Target, a metal-dependent hydrolase from Micrococcaceae: MPAHPKEHEFTSEDGVRVRILRSSRRTRTVSASWRDGAAVVSVPARLSTAQEQEWVRTMVQKLREGRSPDRRQGGRTAASDADLYGRAQRLDTAHLGGRARPASVRWVSNQNSRWGSATPADGSIRLSDRLRGMPGWVQDYVLVHELAHLLATDGHGPEFRALEARYPRTAEAKAYLEGVSFALHRLGPGPVPGGCADGGQDRGSLDDPARS

Starting design, a 65-residue minibinder: QSPRKKGYHFYYPIDKKGNPIPSALYAAMSEEELEEIIKELEDDSDEDEEMKEFFTYLLKKLRSQ

Folding the sequences together gives this model.
């Protein structure tokens, strides 16, 4: 029996032709595209039927929508904001001498171009809910970054950088976010607005290494 | 007629069990995983230079520690 990709096709309830290619040459990737008027989904031949069906469903949905998959809001807003605020206070005490004293800290769902922001005039901090699936030490870095903006007066200058560096895992967290930001820019919402110099009243937006 | 639509190509890395790797975990991939993904991107007929550059960047950072 020749070992070539097995192909099968069906038409969805919406009338979309779907072609599924099981490739023995694929081991680490799944792809999907429009080809000849059909949604073509290519998967590794080693996947089970159940795995193939899940990937096909997901990919056809993405092709029809032309965008990244939507996710349900995962957190409870009031309780998760209270937990985030408590974490910010502990990080302020541990690393910034208790001097930042944020007035509020909240998760936001409408801040897809930035990981976090701070408004020194009222002491408020906002973190993007895209961070919820990331390690706690990454989330803590973003909190320290925004807390440092409540103290520093030089944007991302030497004063700010010295404060940010008091968190022991700053370099690791920056590297993590650079990788995720590139992936999200490629696969998700539009590009990040300009760097640390905001046009508005918000200061201290976390730098995104992906260019807009 | 078979029009080809730009921007309608999706490419996703998977783990050895066939599950998607969340984008939040791309920076935590091993050197072996990154090398394998880069190789498959290079072999893909719809070459995705941006994704290749991204995973190559991650590999370079991992090797530099």
């Amino acid at each position: 029996m020749p070992a070539h990709p097995k192909e099968h096709e069906f038409t969805s309830e919406d009338g979309v032709r779907v072609r599924i290619l099981r490739s023995s040459r694929r081991t680490r990737t799944v792809s999907a595209s429009w080809r000849d008027g059909a949604a073509v989904v290519s998967v590794p031949a080693r996947l089970s039927t159940a795995q193939e069906q899940e990937w096909v469903r997901t990919m056809v949905q993405k092709l029809r929508e032309g965008r990244s998959p939507d996710r349900r809001q995962g957190g409870r807003t009031a309780a998760s904001d209270a937990d985030l605020y408590g974490r910010a206070q502990r990080l302020d005490t541990a690393h910034l001498g208790g001097r930042a004293r944020p007035a509020s800290v909240r998760w936001v769902s409408n801040q897809n171009s930035r990981w976090g922001s701070a408004t020194p005039a009222d002491g408020s901090i906002r973190l993007s809910d895209r961070l919820r699936g990331m390690p706690g030490w990454v989330q803590d870095y973003v909190l320290v970054h925004e807390l440092a903006h409540l103290l520093a007066t030089d944007g991302h200058g030497p004063e700010f950088r010295a404060l940010e560096a008091r968190y022991p895992r700053t370099a690791e967290a920056k590297a993590y976010l650079e990788g995720v930001s590139f992936a999200l820019h490629r696969l998700g919402p539009g590009p990040v607005p300009g760097g640390c110099a905001d046009g508005g009243q918000d200061r201290g937006s976390l730098d995104d290494p992906a260019r807009s | 007629q078979s029009p080809r639509k730009k921007g309608y190509h999706f490419y996703y890395p998977i783990d050895k069990k066939g599950n998607p790797i969340p984008s939040a975990l791309y920076a935590a991939m091993s050197e072996e995983e990154l090398e394998e993904i880069i190789k498959e991107l290079e072999d893909d007929s719809d070459e995705d230079e941006e994704m290749k550059e991204f995973f190559t960047y991650l590999l370079k950072k991992l090797r530099s520690q």

The site centres on a target strand, Thr29 to Trp34, flanked by an arginine-rich loop and a helix bearing Trp55, Met59, Lys62 and Leu63. All structures and binding outcomes here are computed, not measured. Each variant changes the binder and is compared with the reference, the best design so far.

## Variant 1

Binder Tyr12 packs against target Trp55, Met59 and Lys62, the Lys17 backbone bonds to target Gln51, and Asp48 has no steady contact. How does Tyr12Met + Lys17Asp + Asp48Trp fare?

Prediction: About as well as the reference, which stays. Met12 packs against only target Trp55, and Trp48 grazes target Ser31. Positions 12 and 17 keep their backbone hydrogen bonds, which may explain the tolerance.

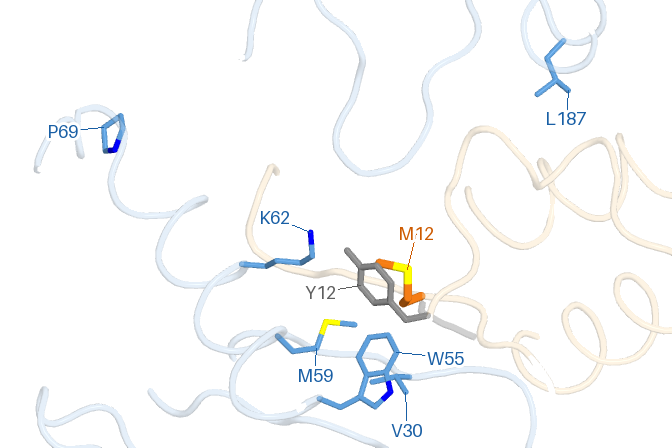
Tyr12Met, with the old side chain gray, the new one orange, and target residues including Trp55, Met59 and Lys62 blue. Each close-up shows one of several predicted models, with close polar atoms joined by dashes; the description keeps to bonds found in a majority of the models.

## Variant 2

Binder Gly18, in a loop, hydrogen-bonds through its backbone to target Trp55. What does Gly18Ile do to complex formation?

Prediction: It is strongly disfavoured, and no reliable pose emerges. The loop probably needs glycine's small size or backbone freedom, and isoleucine offers neither.

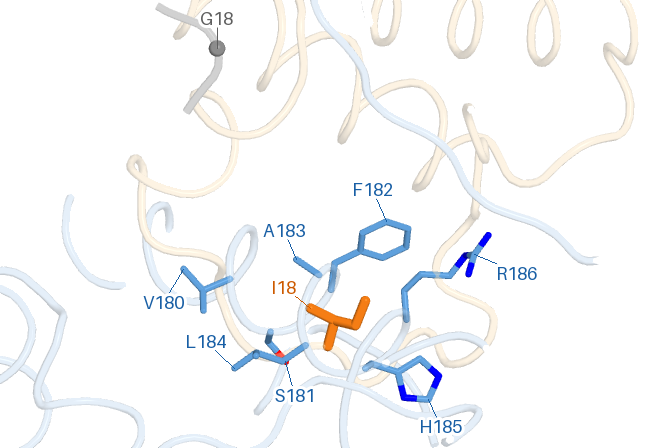
Gly18Ile overlaid on the reference pose, with target Val180 to Arg186.

## Variant 3

Binder Glu40, on the second helix, hydrogen-bonds to the target backbone from Thr27 to Thr29 and to both threonine side chains. Does Glu40Asp outperform the reference?

Prediction: Yes, and it becomes the reference. Asp40 keeps the same contacts in a shifted pose. The contacts do not explain the gain, though a shorter side chain may seat the helix better.

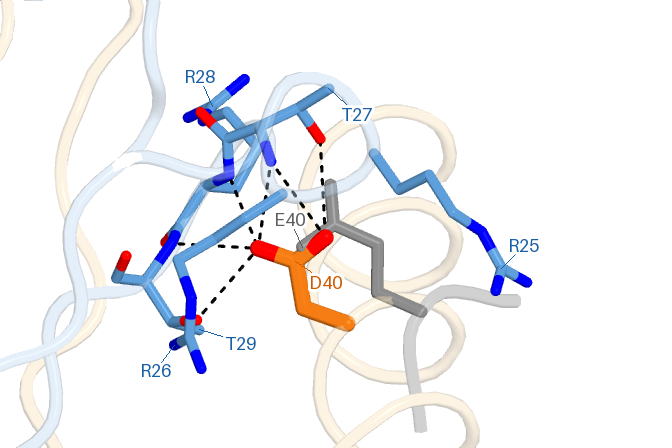
Glu40Asp beside target Arg25 to Thr29.

## Variant 4

Binder Tyr12 rests on the target helix, Ser23 grazes target Tyr176, and Phe54 meets target Ala183. If built, would Tyr12Gln + Ser23Pro + Phe54Leu beat the reference?

Prediction: Most likely, yes, and all three changes carry forward. Gln12 keeps the backbone bond to target Val30 and contact with Trp55, while Pro23 and Leu54 have no steady partners. The pose shifts, bringing binder Ile37 against target Arg28. That packing may help, but no single change can be credited.

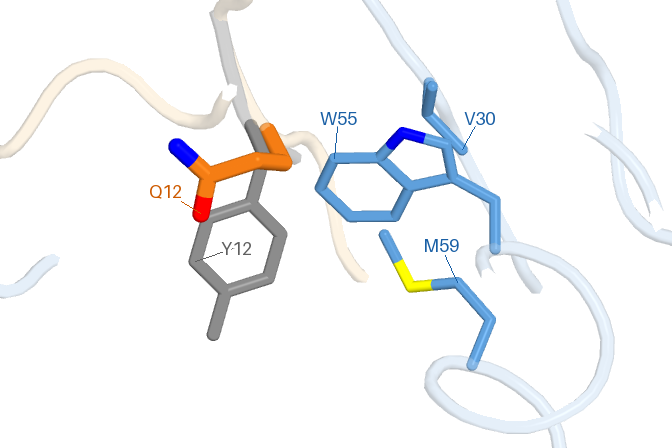
Tyr12Gln with target Val30, Trp55 and Met59, the old binder overlaid on the new pose.

## Variant 5

Binder Tyr8 lies against target Gly66 and Arg67, bonding to the latter's backbone, and Tyr11 touches target Ser31. Is Tyr8Phe + Tyr11Asn likely to hurt the interaction?

Prediction: No, it should help, and both changes are kept. In a shifted pose, Phe8 rests on target Gly66, and Asn11 only brushes target Val30 and Ser31. Neither tyrosine seems essential, but the lighter contacts leave the gain unexplained.

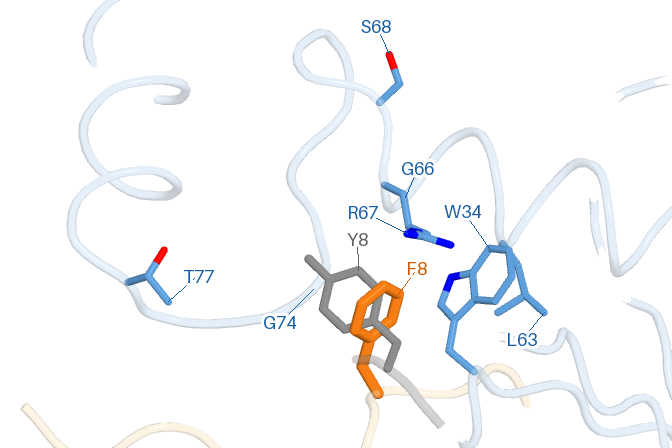
Tyr8Phe near target Trp34, Leu63, Gly66 and Arg67.

## Variant 6

Binder Ser45 hydrogen-bonds to target Arg35, while Ser2 and Thr56 make no lasting contact. How does Ser2Pro + Ser45Asp + Thr56Arg compare with the reference?

Prediction: It fares about equally and is not kept. Asp45 only skims target Arg35 despite their opposite charges, and Pro2 and Arg56 remain unengaged. A new backbone bond from binder Phe8 to target Trp34 may offset the lost hydrogen bond.

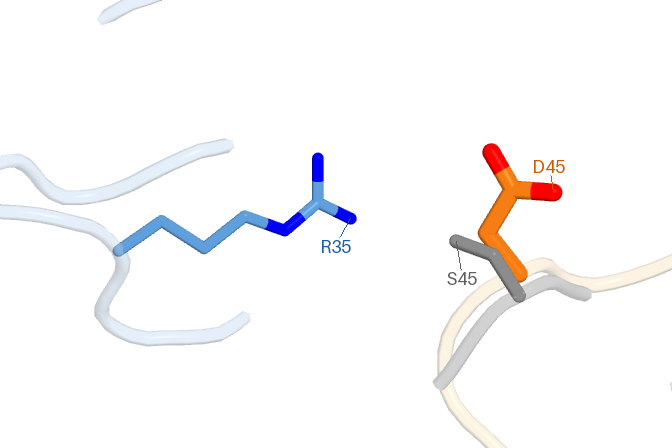
Ser45Asp with target Arg35, the old binder overlaid on the new pose.

## Variant 7

Binder Phe10 sits against target Lys62 and Leu63. Binder Asp46 bonds to target Ser33 and salt-bridges Arg35, while binder Lys61 has no steady partner. How does Phe10Ile + Asp46Tyr + Lys61Arg affect complex formation?

Prediction: It is favoured, giving a new reference. Ile10 keeps the old contacts and, along with binder Gln12, now reaches target Met59. Tyr46 and Arg61 make no stable contact. Better hydrophobic packing may outweigh the lost polar bonds, though no change is isolated.

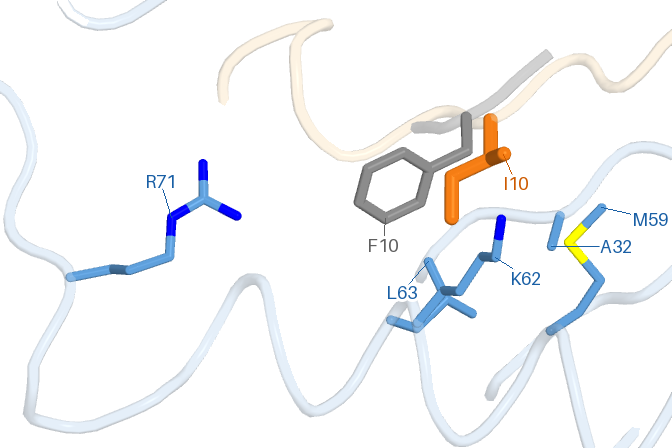
Phe10Ile among target Ala32, Met59, Lys62 and Leu63.

## Variant 8

Binder His9, just before the pairing strand, leans on target Ser33. Does His9Pro outperform the reference?

Prediction: No, it underperforms. Pro9 only grazes target Ala32 and Ser33, and hydrogen bonds gained elsewhere do not compensate. Proline's constrained backbone probably suits the strand's entrance poorly.

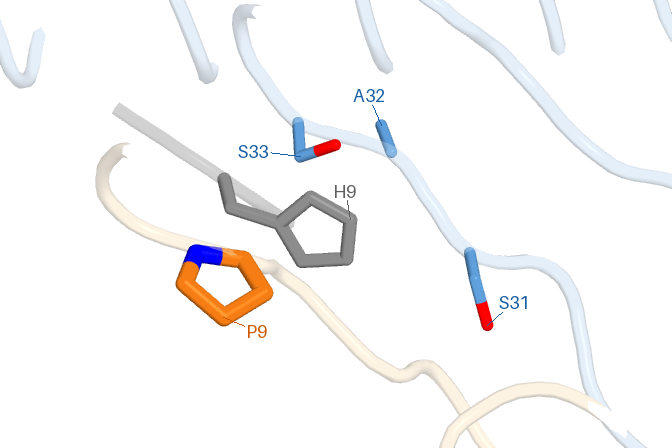
His9Pro beside target Ser31, Ala32 and Ser33.

## Variant 9

Binder Asn19 brushes target Trp55, and Asp40 nestles against target Arg26 to Thr29. Would Asn19Val + Asp40Lys, once built, beat the reference?

Prediction: Probably not; it would fall far short, with no dependable pose. Lysine cannot accept the hydrogen bonds that aspartate does, and it brings positive charge to an arginine-rich loop. That is a likely cause, although Asn19Val may contribute.

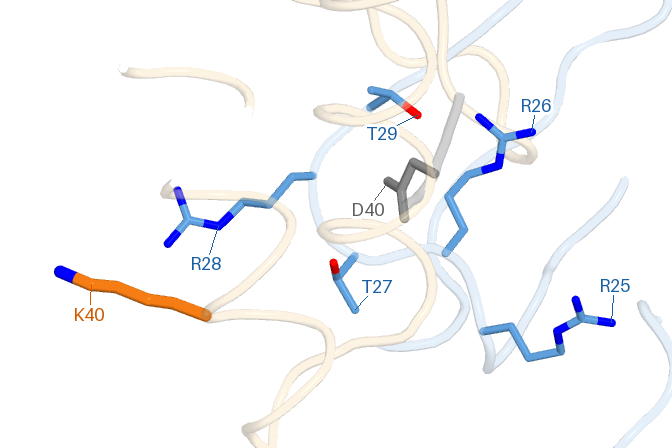
Asp40Lys overlaid on the reference pose, with target Arg25 to Thr29.

## Variant 10

Binder Lys16 lies against the like-charged target Arg28 and bonds through its backbone to target Arg46. Binder Asn19 skims target Trp55, and Lys5 has no steady contact. Is Lys5Ile + Lys16Ile + Asn19Trp likely to hurt?

Prediction: Yes, severely, and the binder cannot be placed with confidence. Branched or bulky hydrophobic residues at 16 and 19 may distort the binder's loop, but their effects cannot be separated.

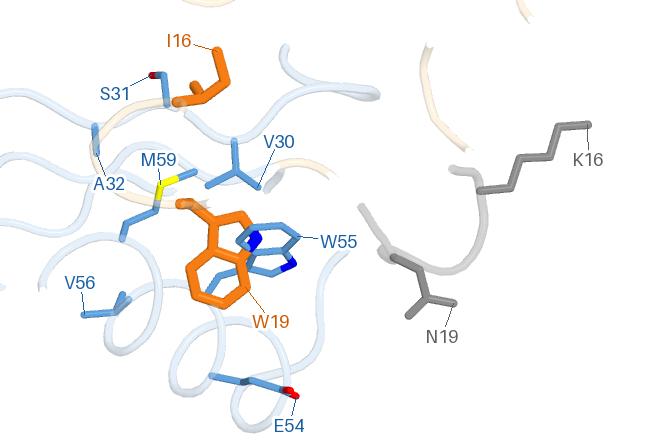
Asn19Trp and Lys16Ile overlaid on the reference pose, with target Val30, Trp55 and Met59.

## Variant 11

The backbone of binder Asp15 bonds to target Arg46, Ile37 presses on target Arg28, and Glu50 has no lasting partner. How does Asp15Glu + Ile37Phe + Glu50Phe fare?

Prediction: Far worse than the reference, with no trustworthy pose to explain why. One possibility is that Phe37 crowds the space around target Arg28.

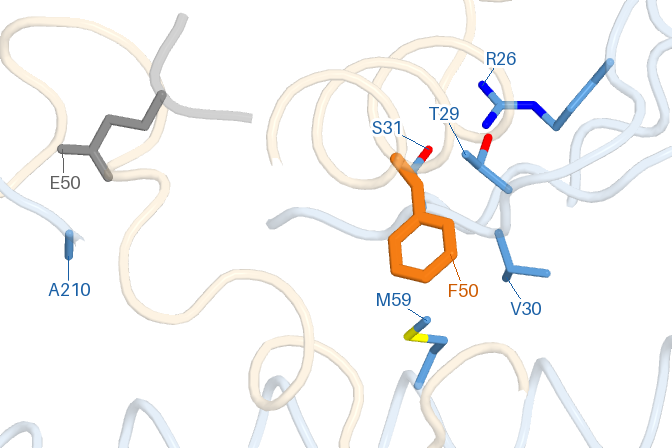
Glu50Phe overlaid on the reference pose, with target Arg26, Thr29, Val30 and Ser31.

## Variant 12

Binder Lys16 holds a positive charge beside target Arg28, while binder Leu58 and Arg61 lack steady target contacts. What does Lys16Glu + Leu58Ala + Arg61Lys do to complex formation?

Prediction: It is disfavoured. Glu16 forms a salt bridge with target Arg28, but the pose shifts and binder Gln12 loses target Met59. That loss, or weaker packing within the binder from Leu58Ala, may outweigh the new charge pair.

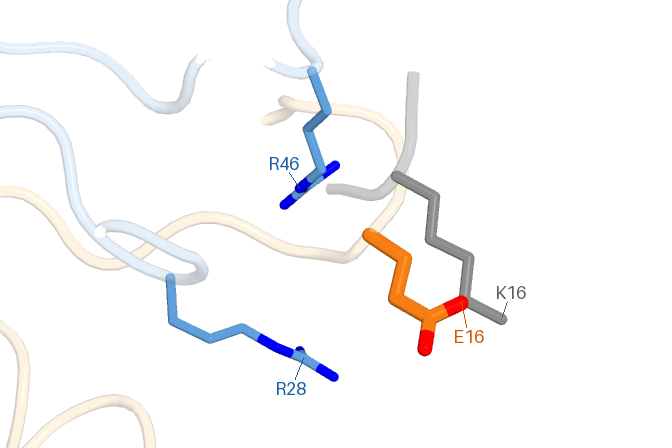
Lys16Glu with target Arg28 and Arg46.

## Variant 13

Binder Glu36 lies against target Arg28 and forms a salt bridge with it. Does Glu36Asp outperform the reference?

Prediction: No, they perform alike, and the reference stays. Asp36 preserves both interactions as the pose adjusts, suggesting that either acid can reach.

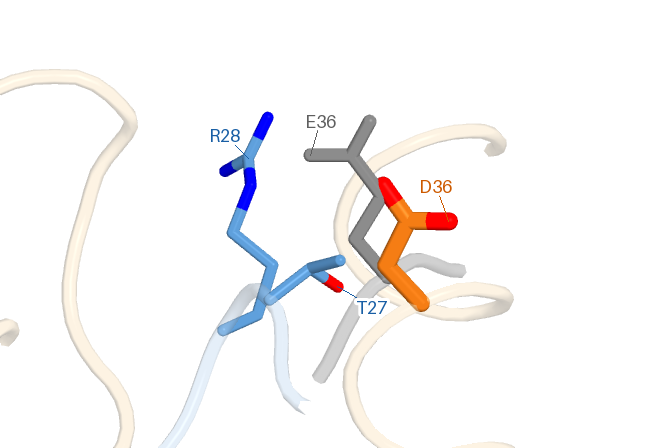
Glu36Asp beside target Thr27 and Arg28.

## Variant 14

Binder Phe8 touches target Gly66 and Arg67, and Ile10 fits against target Met59, Lys62 and Leu63. If made, would Phe8Tyr + Ile10Tyr beat the reference?

Prediction: Probably not; they would be even, so neither change is kept. Tyr8 makes only glancing contacts, while Tyr10 retains the packing and adds a hydrogen bond to the backbone of target Lys62. The two effects may cancel.

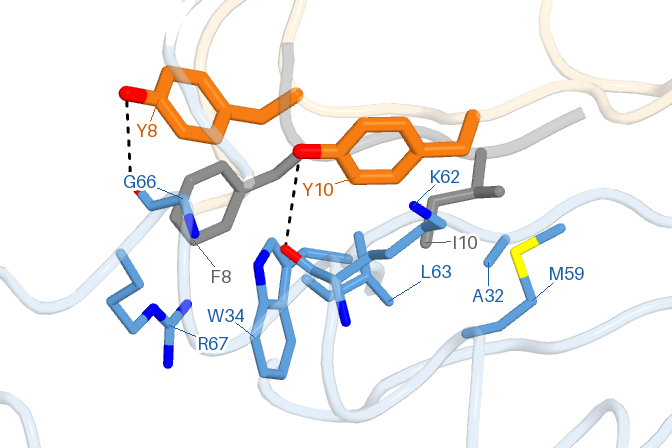
Ile10Tyr and Phe8Tyr with target Trp34, Met59, Lys62, Leu63 and Arg67.

## Variant 15

Binder Lys60, on the third helix, has no steady target contact. Is Lys60Thr likely to hurt the interaction?

Prediction: No, it probably stays the same, and the reference stands. Thr60 is also unengaged, which may explain the tie, even though binder Lys39 gains a bond to the backbone of target Arg25.

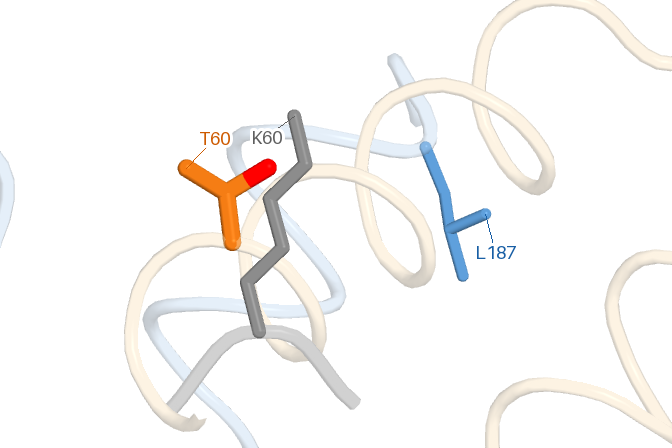
Lys60Thr with target Leu187.

## Which design comes out best?

Variant 7 does, carrying Tyr8Phe + Phe10Ile + Tyr11Asn + Tyr12Gln + Ser23Pro + Glu40Asp + Asp46Tyr + Phe54Leu + Lys61Arg. It is predicted to bind far better than the start, with a confidently modelled interface.

Its sequence: QSPRKKGFHINQPIDKKGNPIPPALYAAMSEEELEEIIKDLEDDSYEDEEMKELFTYLLKRLRSQ

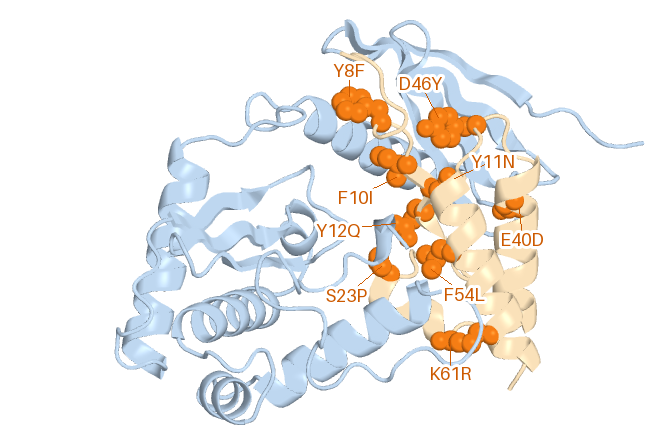
The final complex, with the target pale blue, the binder pale orange, and side chains that differ from the start as orange spheres.

## What does this target want from a binder?

The predictions favour backbone pairing from binder positions 10, 12 and 14 to target Ala32, Val30 and Arg28. Position 10 suits a side chain with hydrophobic bulk, such as isoleucine, against target Met59 and Leu63. Position 12 need not be aromatic, as Gln12 joins binder Ile14 and Pro20 around target Trp55. The binder loop from 15 to 18 supplies backbone bonds to target Arg46, Gln51 and Trp55, with glycine preferred at 18.

They also favour acids facing the arginine-rich loop. Binder Asp40 bonds to that loop's backbone, Asp44 pairs with target Arg26, and acids at 33 and 36 join Ile37 around target Arg28.

They argue against isoleucine at 18 and proline at 9. Less certainly, since these came with other changes, they disfavour lysine at 40, phenylalanine at 37, and replacing Lys16 or Asn19. An added salt bridge or hydrogen bond does not by itself ensure a better prediction.